Q: The target is a DUF2442 domain-containing protein from Alphaproteobacteria.
Target sequence: MIDVVKVLWVQPAGARRLRVRFSNGREGICDLSEMIGRDTPMLAPLADPGFFARAFVQMGTIAWPNGFDIDAIALHDEMLDAGRLEPALGGT
Starting nanobody sequence, numbered straight through like the target: QVQLQESGGGLVQPGGSLRLSCAASGSTSRIYAMGWYRQPPGKQREWVATILRRGATYYADSVKGRFAISRDNAKNTVYLQMNDLKPEDTAVYYCNALTLSSESWGQGTQVTVSS

This is the structural model for those sequences.
Amino acid sequence: MIDVVKVLWVQPAGARRLRVRFSNGREGICDLSEMIGRDTPMLAPLADPGFFARAFVQMGTIAWPNGFDIDAIALHDEMLDAGRLEPALGGT
Amino acid sequence: QVQLQESGGGLVQPGGSLRLSCAASGSTSRIYAMGWYRQPPGKQREWVATILRRGATYYADSVKGRFAISRDNAKNTVYLQMNDLKPEDTAVYYCNALTLSSESWGQGTQVTVSS
């Protein structure tokens, strides 16, 4: 269905922003404010900046300690459409 | 960009079962989660169940053990199997789909549990 990409690393870049590097060499900052504002119970903890900052890479996805995750394809394609991804120099 | 079509509601006796379906179309590759909500008569809409793109499932305490959410990836369709239905499960059930930039809703399907 969709080309496979994986998240290689993630770093906090603000209270509701993450810097993300993908396996295809692209990198950028995503803003998750709209996602966090939704009425979905597993998302409520992400509104706390301390909890949000505990994002980590798990099996090529971005995950949080409460078990919520975002698959890399959905994240990558949203960031690409929003103009948030740059080619990585010297990456691959 | 995502369109949702619900089906499967109806009238059922207490203890009965129904299976709701929600077919997604459009830009479905960006959906990271799909789920079901319900609005009982005279009450606020409440969360029922969610399935993540990677398959993890979550349920409200009031339905845990009786309802099961599942996905058919080939059809971009999510199901809610509702067993051991009770009068308090009577509600309009809504499917939703989440992307990072949007939230899409179906029009709802009525479930009525009554003798």
């Amino acid at each position: 269905m969709i080309d496979v990409v994986k998240v290689l690393w993630v770093q906090p870049a603000g209270a509701r922003r993450l810097r993300v590097r993908f396996s295809n060499g692209r990198e950028g900052i995503c803003d998750l404010s709209e996602m966090i504002g939704r009425d979905t119970p597993m998302l409520a903890p992400l509104a706390d900046p301390g909890f949000f900052a505990r994002a980590f890479v798990q099996m090529g996805t971005i995950a949080w300690p409460n078990g919520f995750d975002i698959d890399a394809i959905a994240l990558h394609d949203e960031m690409l459409d929003a103009g948030r991804l740059e080619p990585a120099l010297g990456g691959t | 960009q995502v369109q949702l079509q619900e089906s499967g509601g109806g009238l059922v006796q207490p203890g009965g079962s129904l299976r709701l379906s929600c077919a997604a179309s459009g830009s479905t590759s960006r959906i990271y989660a799909m789920g079901w909500y319900r609005q009982p008569p005279g009450k606020q809409r409440e969360w029922v169940a969610t399935i993540l793109r990677r398959g993890a499932t979550y349920y409200a305490d009031s339905v845990k053990g009786r309802f099961a959410i599942s996905r058919d990836n080939a059809k971009n369709t999510v199901y809610l199997q509702m067993n051991d239905l009770k009068p308090e499960d009577t509600a309009v059930y809504y499917c939703n789909a989440l992307t990072l930039s949007s939230e899409s809703w179906g029009q709802g399907t009525q479930v009525t549990v009554s003798s």
The binding effects discussed here, like the structures, are presumably sensible estimates computed by a structure prediction model; none has been measured. In the binder's CDR1, Tyr32 lies against the target's Met35 and Phe68 and hydrogen-bonds to Arg38. Does predicted binding survive p.Tyr32Phe intact?

A: Yes, and it is predicted to improve, so this variant becomes the current lead. Phe32 keeps Met35 and Phe68 but gives up the hydrogen bond to Arg38. A likely reason is that a purely nonpolar ring suits these greasy neighbours better than one carrying a hydroxyl.

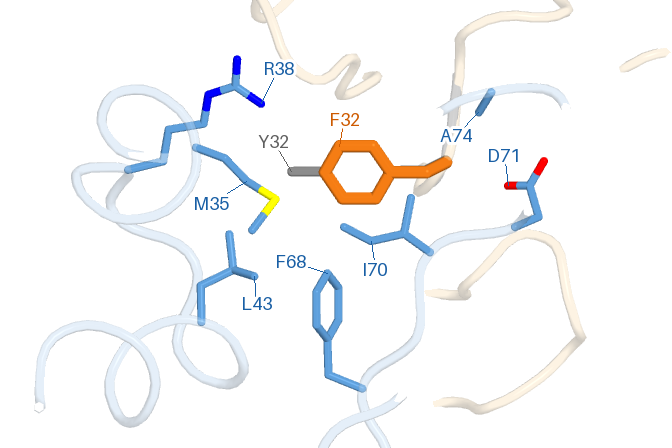
p.Tyr32Phe, with the old side chain in gray, the new one in orange and target residues including Met35, Arg38 and Phe68 in blue. These views use one predicted model apiece and draw its polar contacts as dashes; some don't hold up in repeat predictions, and the text doesn't count them.

Q: Leu52, in CDR2, rests on the target's Phe68. Would p.Leu52Phe strengthen how the binder grips the target?

A: No, the grip is predicted to weaken, and the current lead stays. Phe52 still meets Phe68 and adds Met42, but hydrogen bonds from binder Ser29 to Asp77 and from the backbone of binder Ser101 to Glu78 disappear. The larger ring probably fits less comfortably here, at some cost to its surroundings.

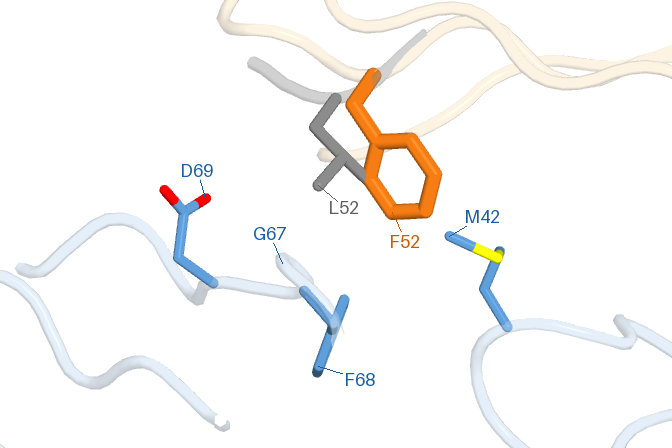
p.Leu52Phe beside the target's Met42, Gly67, Phe68 and Asp69.

Q: Thr50, also in CDR2, sits against the target's Met42. Suppose p.Thr50Asp were introduced into the binder. What would happen to its binding?

A: It would probably weaken, according to the predictions, so the lead is unchanged. Asp50 still touches Met42. The likely problem is a negative charge placed against a nonpolar side chain that cannot pair with it.

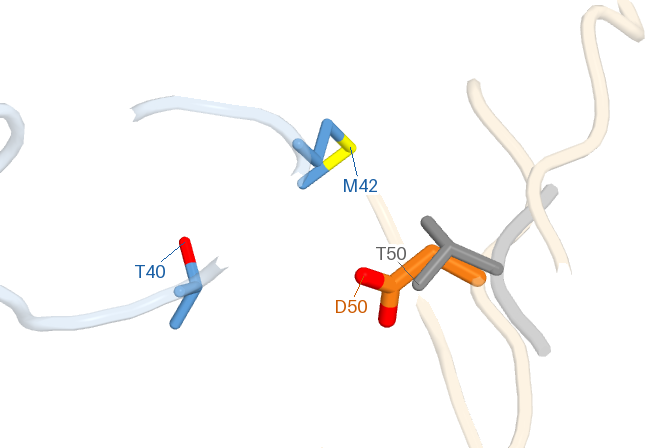
p.Thr50Asp beside the target's Thr40 and Met42.

Q: Now three mutations together: p.Phe32Tyr + p.Thr50Tyr + p.Leu52Ala. In the current lead, Phe32 covers the target's Met35 and Phe68, Thr50 meets Met42, and Leu52 rests on Phe68. Will the target be bound less tightly?

A: Yes, less tightly, by prediction, and the lead stands. Tyr32 touches Met35, Phe68 and Ile70, and Tyr50 reaches Thr40 and Met42, but Ala52 only grazes Asp69. Hydrogen bonds from binder Ser29, Tyr37 and Ser101 are also lost. Ala52 is probably too small to fill leucine's place, though the trio cannot show how much each mutation contributes.

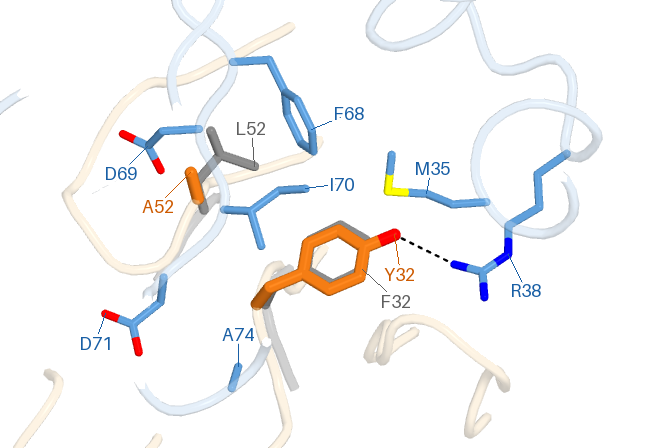
p.Phe32Tyr and p.Leu52Ala near the target's Met35, Phe68, Asp69 and Ile70.

Q: Ala56, in CDR2, has no lasting contact with the target. Does predicted binding survive p.Ala56Thr intact?

A: Yes, and it is expected to improve; this variant is the new current lead. Thr56 makes only slight contact with the target's Asp69, while the backbone hydrogen bond from binder Ser101 to Glu78 is lost. The contacts therefore don't really explain the gain.

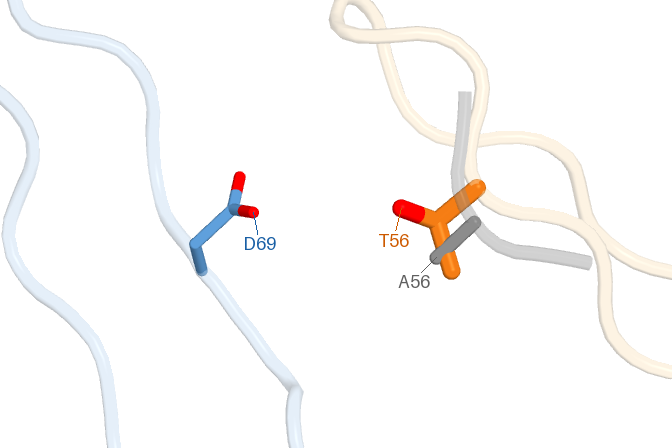
p.Ala56Thr beside the target's Asp69.

Q: Glu103, in CDR3, lies along the target's Arg38. Would p.Glu103Trp strengthen how the binder grips the target?

A: No, the predicted grip weakens greatly, and the lead is kept. Trp103 still covers Arg38, so contact alone is not enough. The mutation swaps an acidic side chain for a much bulkier, uncharged one, and that bulk is the likelier culprit.

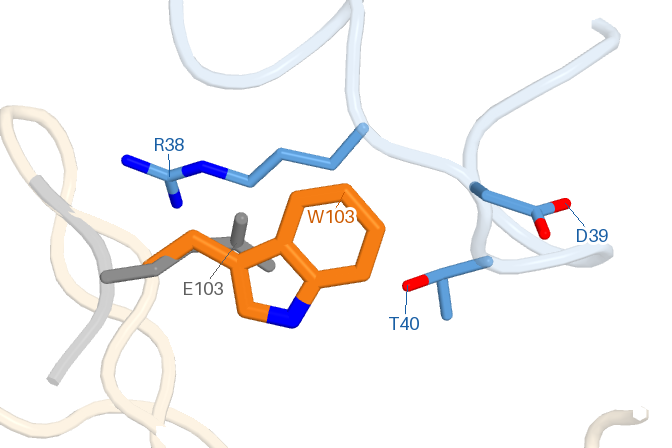
p.Glu103Trp beside the target's Arg38, Asp39 and Thr40.

Q: Suppose p.Ser29Met + p.Leu98Tyr + p.Ser101Arg were introduced into the binder. Ser29 in CDR1 hydrogen-bonds to the target's Asp77, Leu98 in CDR3 brushes Arg38 and Thr40, and Ser101 in CDR3 hydrogen-bonds to Glu78. What would happen to its binding?

A: It would probably weaken by a wide margin, so the lead does not change. On paper the new contacts look rich: Met29 meets Ile73, Tyr98 covers Arg38 and hydrogen-bonds to Thr40, and Arg101 forms salt bridges with Glu78 and Asp81. Yet binder Arg30 loses Glu78 and binder Trp47 loses Met42. Three larger side chains may be disturbing their neighbours, but the blame cannot be divided.

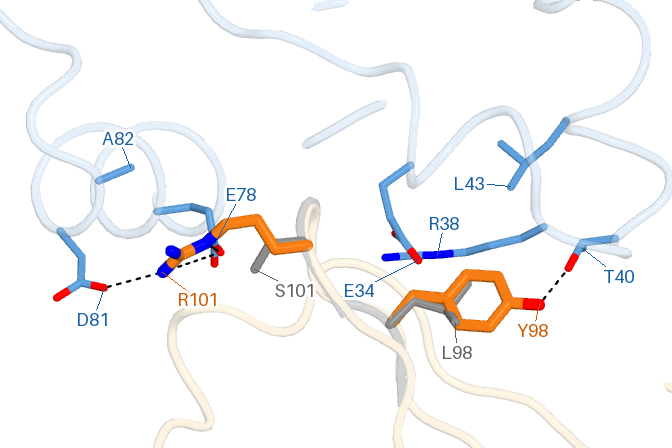
p.Leu98Tyr and p.Ser101Arg near the target's Arg38, Thr40, Glu78 and Asp81.

Q: Back to Leu52, resting on the target's Phe68. Will the target be bound less tightly after p.Leu52Trp?

A: Yes, far less tightly, by prediction, and the lead remains. Trp52 touches both Met42 and Phe68, but Ser29's hydrogen bond to Asp77, Phe32's contact with Ile70 and Thr50's contact with Met42 all go. As with phenylalanine here, excess size is the probable fault.

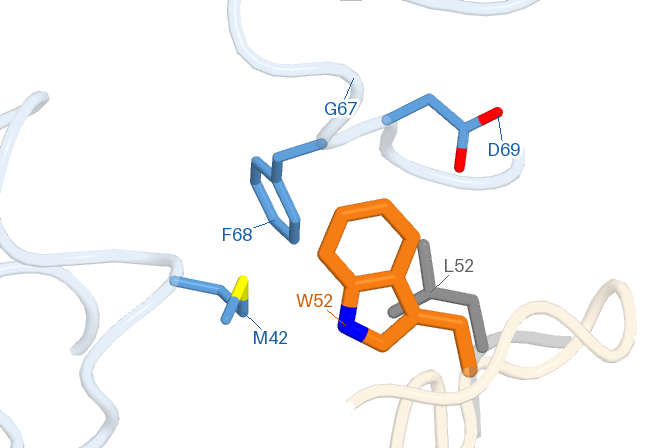
p.Leu52Trp beside the target's Met42, Gly67, Phe68 and Asp69.

Q: Glu103 still lies along the target's Arg38. Does predicted binding survive p.Glu103Asp intact?

A: No, it is predicted to weaken, and the lead holds. Asp103 keeps both the negative charge and the contact with Arg38. What changes is length, so the shorter side chain probably sits less well.

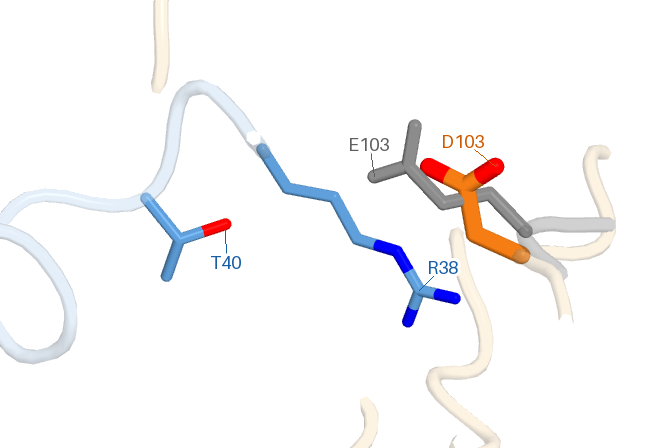
p.Glu103Asp beside the target's Arg38 and Thr40.

Q: Would p.Arg53Gln + p.Thr99Asn + p.Ser101Ile strengthen how the binder grips the target? Arg53 in CDR2 forms a salt bridge with the target's Asp71, the backbone of Thr99 in CDR3 hydrogen-bonds to Arg38, and Ser101 hydrogen-bonds to Glu78.

A: No, the predicted grip weakens greatly, leaving the lead in place. Gln53 still touches Asp71 but has no charge to pair with it, Asn99 keeps the backbone bond, and Ile101 touches Glu78 without a hydrogen bond. Lost polar pairing at 53 and 101 is a plausible cause, though neither mutation is isolated.

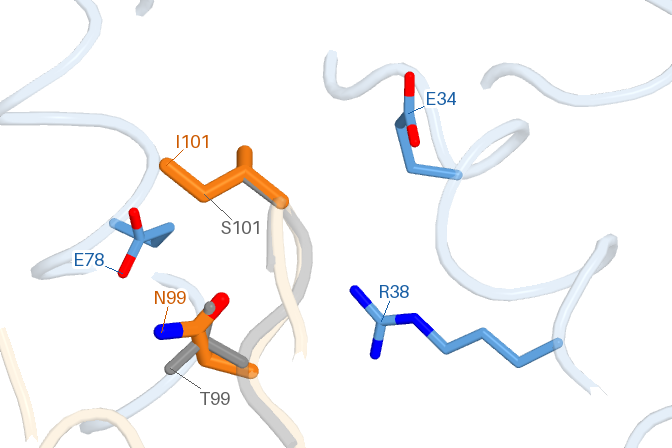
p.Thr99Asn and p.Ser101Ile near the target's Glu34, Arg38 and Glu78.

Q: Suppose p.Thr99His + p.Ser101Arg + p.Ser102Asp were introduced into the binder. The backbones of Thr99 and Ser102 both hydrogen-bond to the target's Arg38, and Ser101 hydrogen-bonds to Glu78. What would happen to its binding?

A: It would probably weaken, so the lead is retained. Both backbone bonds to Arg38 persist, and binder Glu103 even gains a salt bridge with it. Arg101, however, lies against Ala82 and no longer bonds to Glu78. That lost bond may matter, but the three mutations cannot be separated.

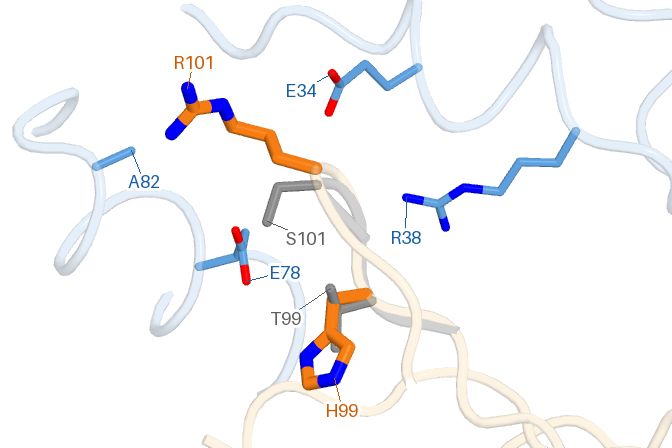
p.Thr99His and p.Ser101Arg near the target's Glu34, Arg38, Glu78 and Ala82.

Q: In CDR2, Thr56 grazes the target's Asp69 and Tyr58 sits on Met42. Will the target be bound less tightly after p.Thr56His + p.Tyr58Phe?

A: No, about equally tightly, by prediction, so the lead is not replaced. His56 hydrogen-bonds to the backbone of Gly67, Phe58 stays on Met42, and binder Leu52 picks up Asp69. Phe58 probably keeps its place because the ring, not the hydroxyl, meets Met42.

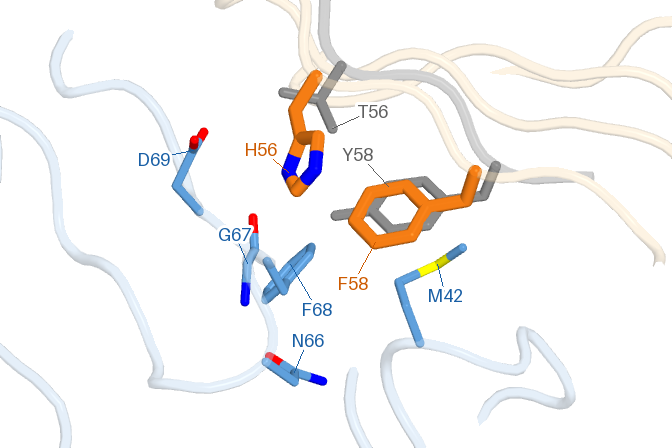
p.Thr56His and p.Tyr58Phe near the target's Met42, Gly67 and Asp69.

Q: Does predicted binding survive p.Arg30Tyr + p.Leu98Phe + p.Ser102Asp intact? Arg30 in CDR1 covers the target's Asp77, Glu78 and Asp81, with a salt bridge to Asp81; Leu98 brushes Arg38 and Thr40; and Ser102's backbone bonds to Arg38.

A: Yes, roughly intact, with no predicted gain, so the lead stays. Tyr30 trades the salt bridge for a hydrogen bond to Asp81, and Phe98 covers Arg38, Thr40 and Leu43. Asp102 keeps the backbone bond but brings its negative charge near Glu34, which should be unfavourable. Gains and losses may simply offset each other.

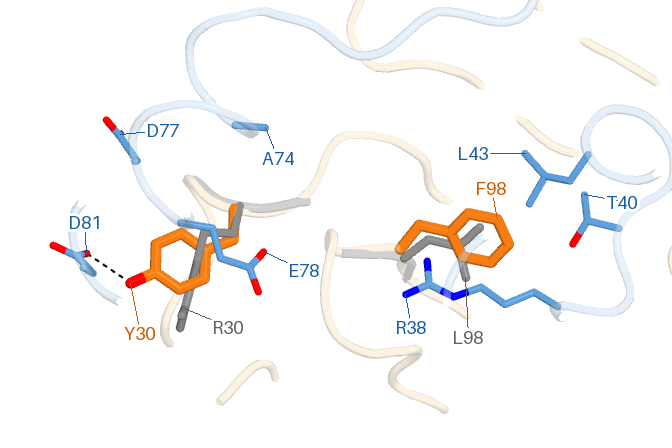
p.Arg30Tyr and p.Leu98Phe near the target's Arg38, Thr40, Leu43 and Asp81.

Q: Thr56 makes its slight contact with the target's Asp69. Would p.Thr56Ser strengthen how the binder grips the target?

A: No, the grip is predicted to weaken, and the lead is unchanged. Ser56 has no lasting contact with the target. Serine keeps the hydroxyl but drops a methyl group, so threonine's extra bulk may be what helps.

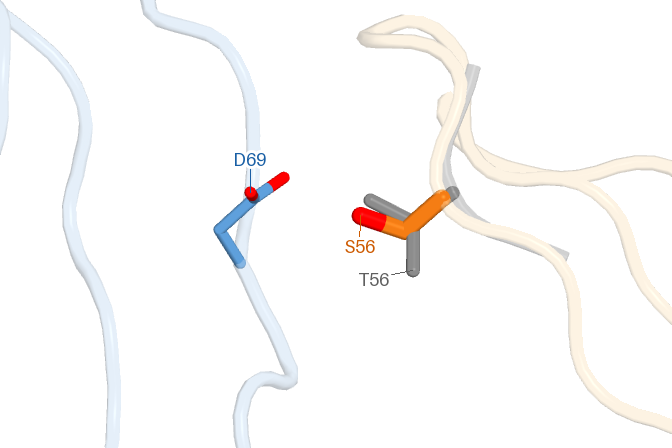
p.Thr56Ser beside the target's Asp69.

Q: Suppose p.Thr99Ala were introduced into the binder, where Thr99's backbone hydrogen-bonds to the target's Arg38. What would happen to its binding?

A: It would probably weaken, so the lead stays. Ala99 keeps that backbone bond, and binder Tyr58 even gains one to the backbone of Phe68. The contacts don't account for the loss; they show only that keeping the backbone bond is not sufficient.

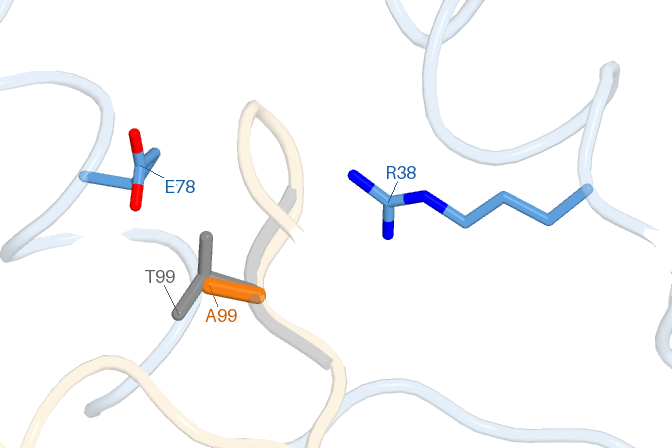
p.Thr99Ala near the target's Arg38 and Glu78.

Q: Arg30 pairs with the target's Asp81 and covers Asp77 and Glu78. Leu100, in CDR3, lies against Leu32, Ile70, Leu75 and Glu78, and its backbone bonds to Arg38. Will the target be bound less tightly after p.Arg30Lys + p.Leu100Val?

A: No, more tightly, by prediction, and this pair gives the new current lead. Lys30 preserves the salt bridge and the contacts with Asp77 and Glu78. Val100 keeps Leu32, Glu78 and the backbone bond but releases Ile70 and Leu75. The retained positive charge fits this acidic patch; why the pair does better is not evident from the contacts.

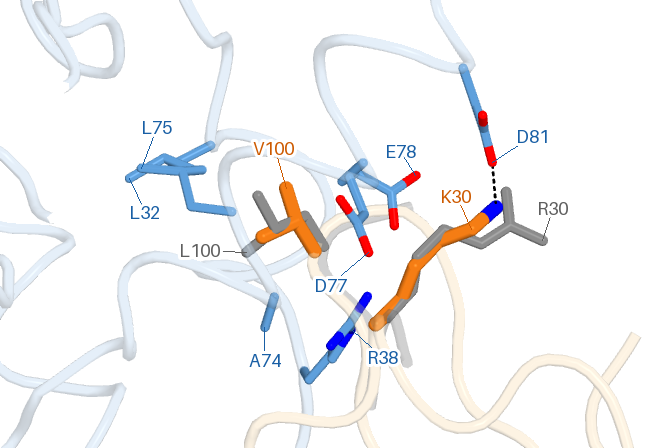
p.Arg30Lys and p.Leu100Val near the target's Leu32, Asp77, Glu78 and Asp81.

Q: Does predicted binding survive p.Arg54Thr + p.Tyr58Phe + p.Glu103Gln intact? Arg54 in CDR2 touches the target's Thr61 and forms a salt bridge with Asp69, Tyr58 sits on Met42 and hydrogen-bonds to the backbones of Gly67 and Phe68, and Glu103 lies along Arg38.

A: Yes, and it is predicted to improve, making this the current lead. Thr54 hydrogen-bonds to Asp69, Phe58 covers Met42 and Gly67, Gln103 stays on Arg38, and binder Leu52 adds Asp69. Gln103 matches glutamate's length, which may be why it is accepted, but the gain belongs to the trio.

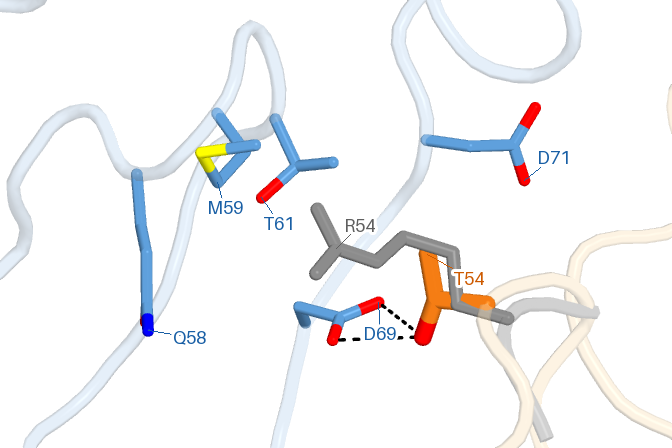
p.Arg54Thr near the target's Thr61, Asp69 and Asp71.

Q: Which design is best overall?

A: The one carrying that trio, predicted to bind far better than the starting nanobody.
Best design sequence: QVQLQESGGGLVQPGGSLRLSCAASGSTSKIFAMGWYRQPPGKQREWVATILRTGTTFYADSVKGRFAISRDNAKNTVYLQMNDLKPEDTAVYYCNALTVSSQSWGQGTQVTVSS

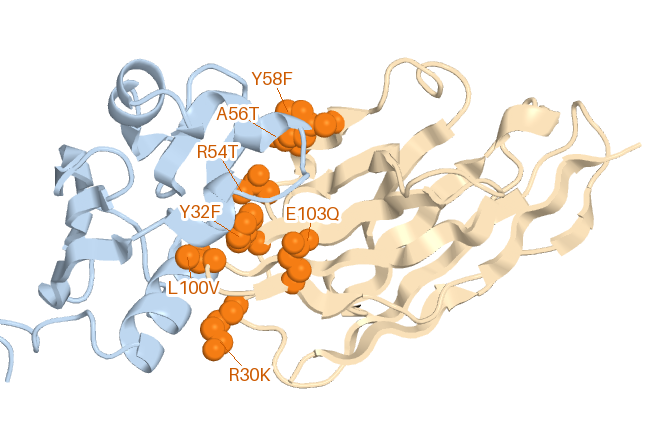
The whole complex, target in pale blue and binder in pale orange, with side chains that differ from the start as orange spheres.

Q: What, then, does this target want from a binder?

A: The predictions favor a nonpolar centre with polar and charged edges. At 32, phenylalanine suits Met35 and Phe68. At 52, leucine's middling size is preferred: phenylalanine and tryptophan each lose out alone, and alanine fails within a trio. Position 50 favors small, uncharged threonine over aspartate, and 58 accepts phenylalanine in two combinations.

At the edges, a positive charge at 30 suits Asp77, Glu78 and Asp81, though tyrosine is tolerated in one combination. Arg53 pairs with Asp71; its only replacement, glutamine, sits in a losing trio. Threonine at 54 can serve Asp69, and threonine at 56 is favored over alanine and serine.

In CDR3, keep Thr99 rather than alanine, and keep Ser101, since arginine and isoleucine appear there only in losing combinations. Valine at 100 and glutamine at 103 are accepted in winning combinations. Avoid tryptophan or the shorter aspartate at 103, and be wary of aspartate at 102, near Glu34. Above all, don't assume that more contacts mean tighter predicted binding: several bulky mutations add contacts and still lose.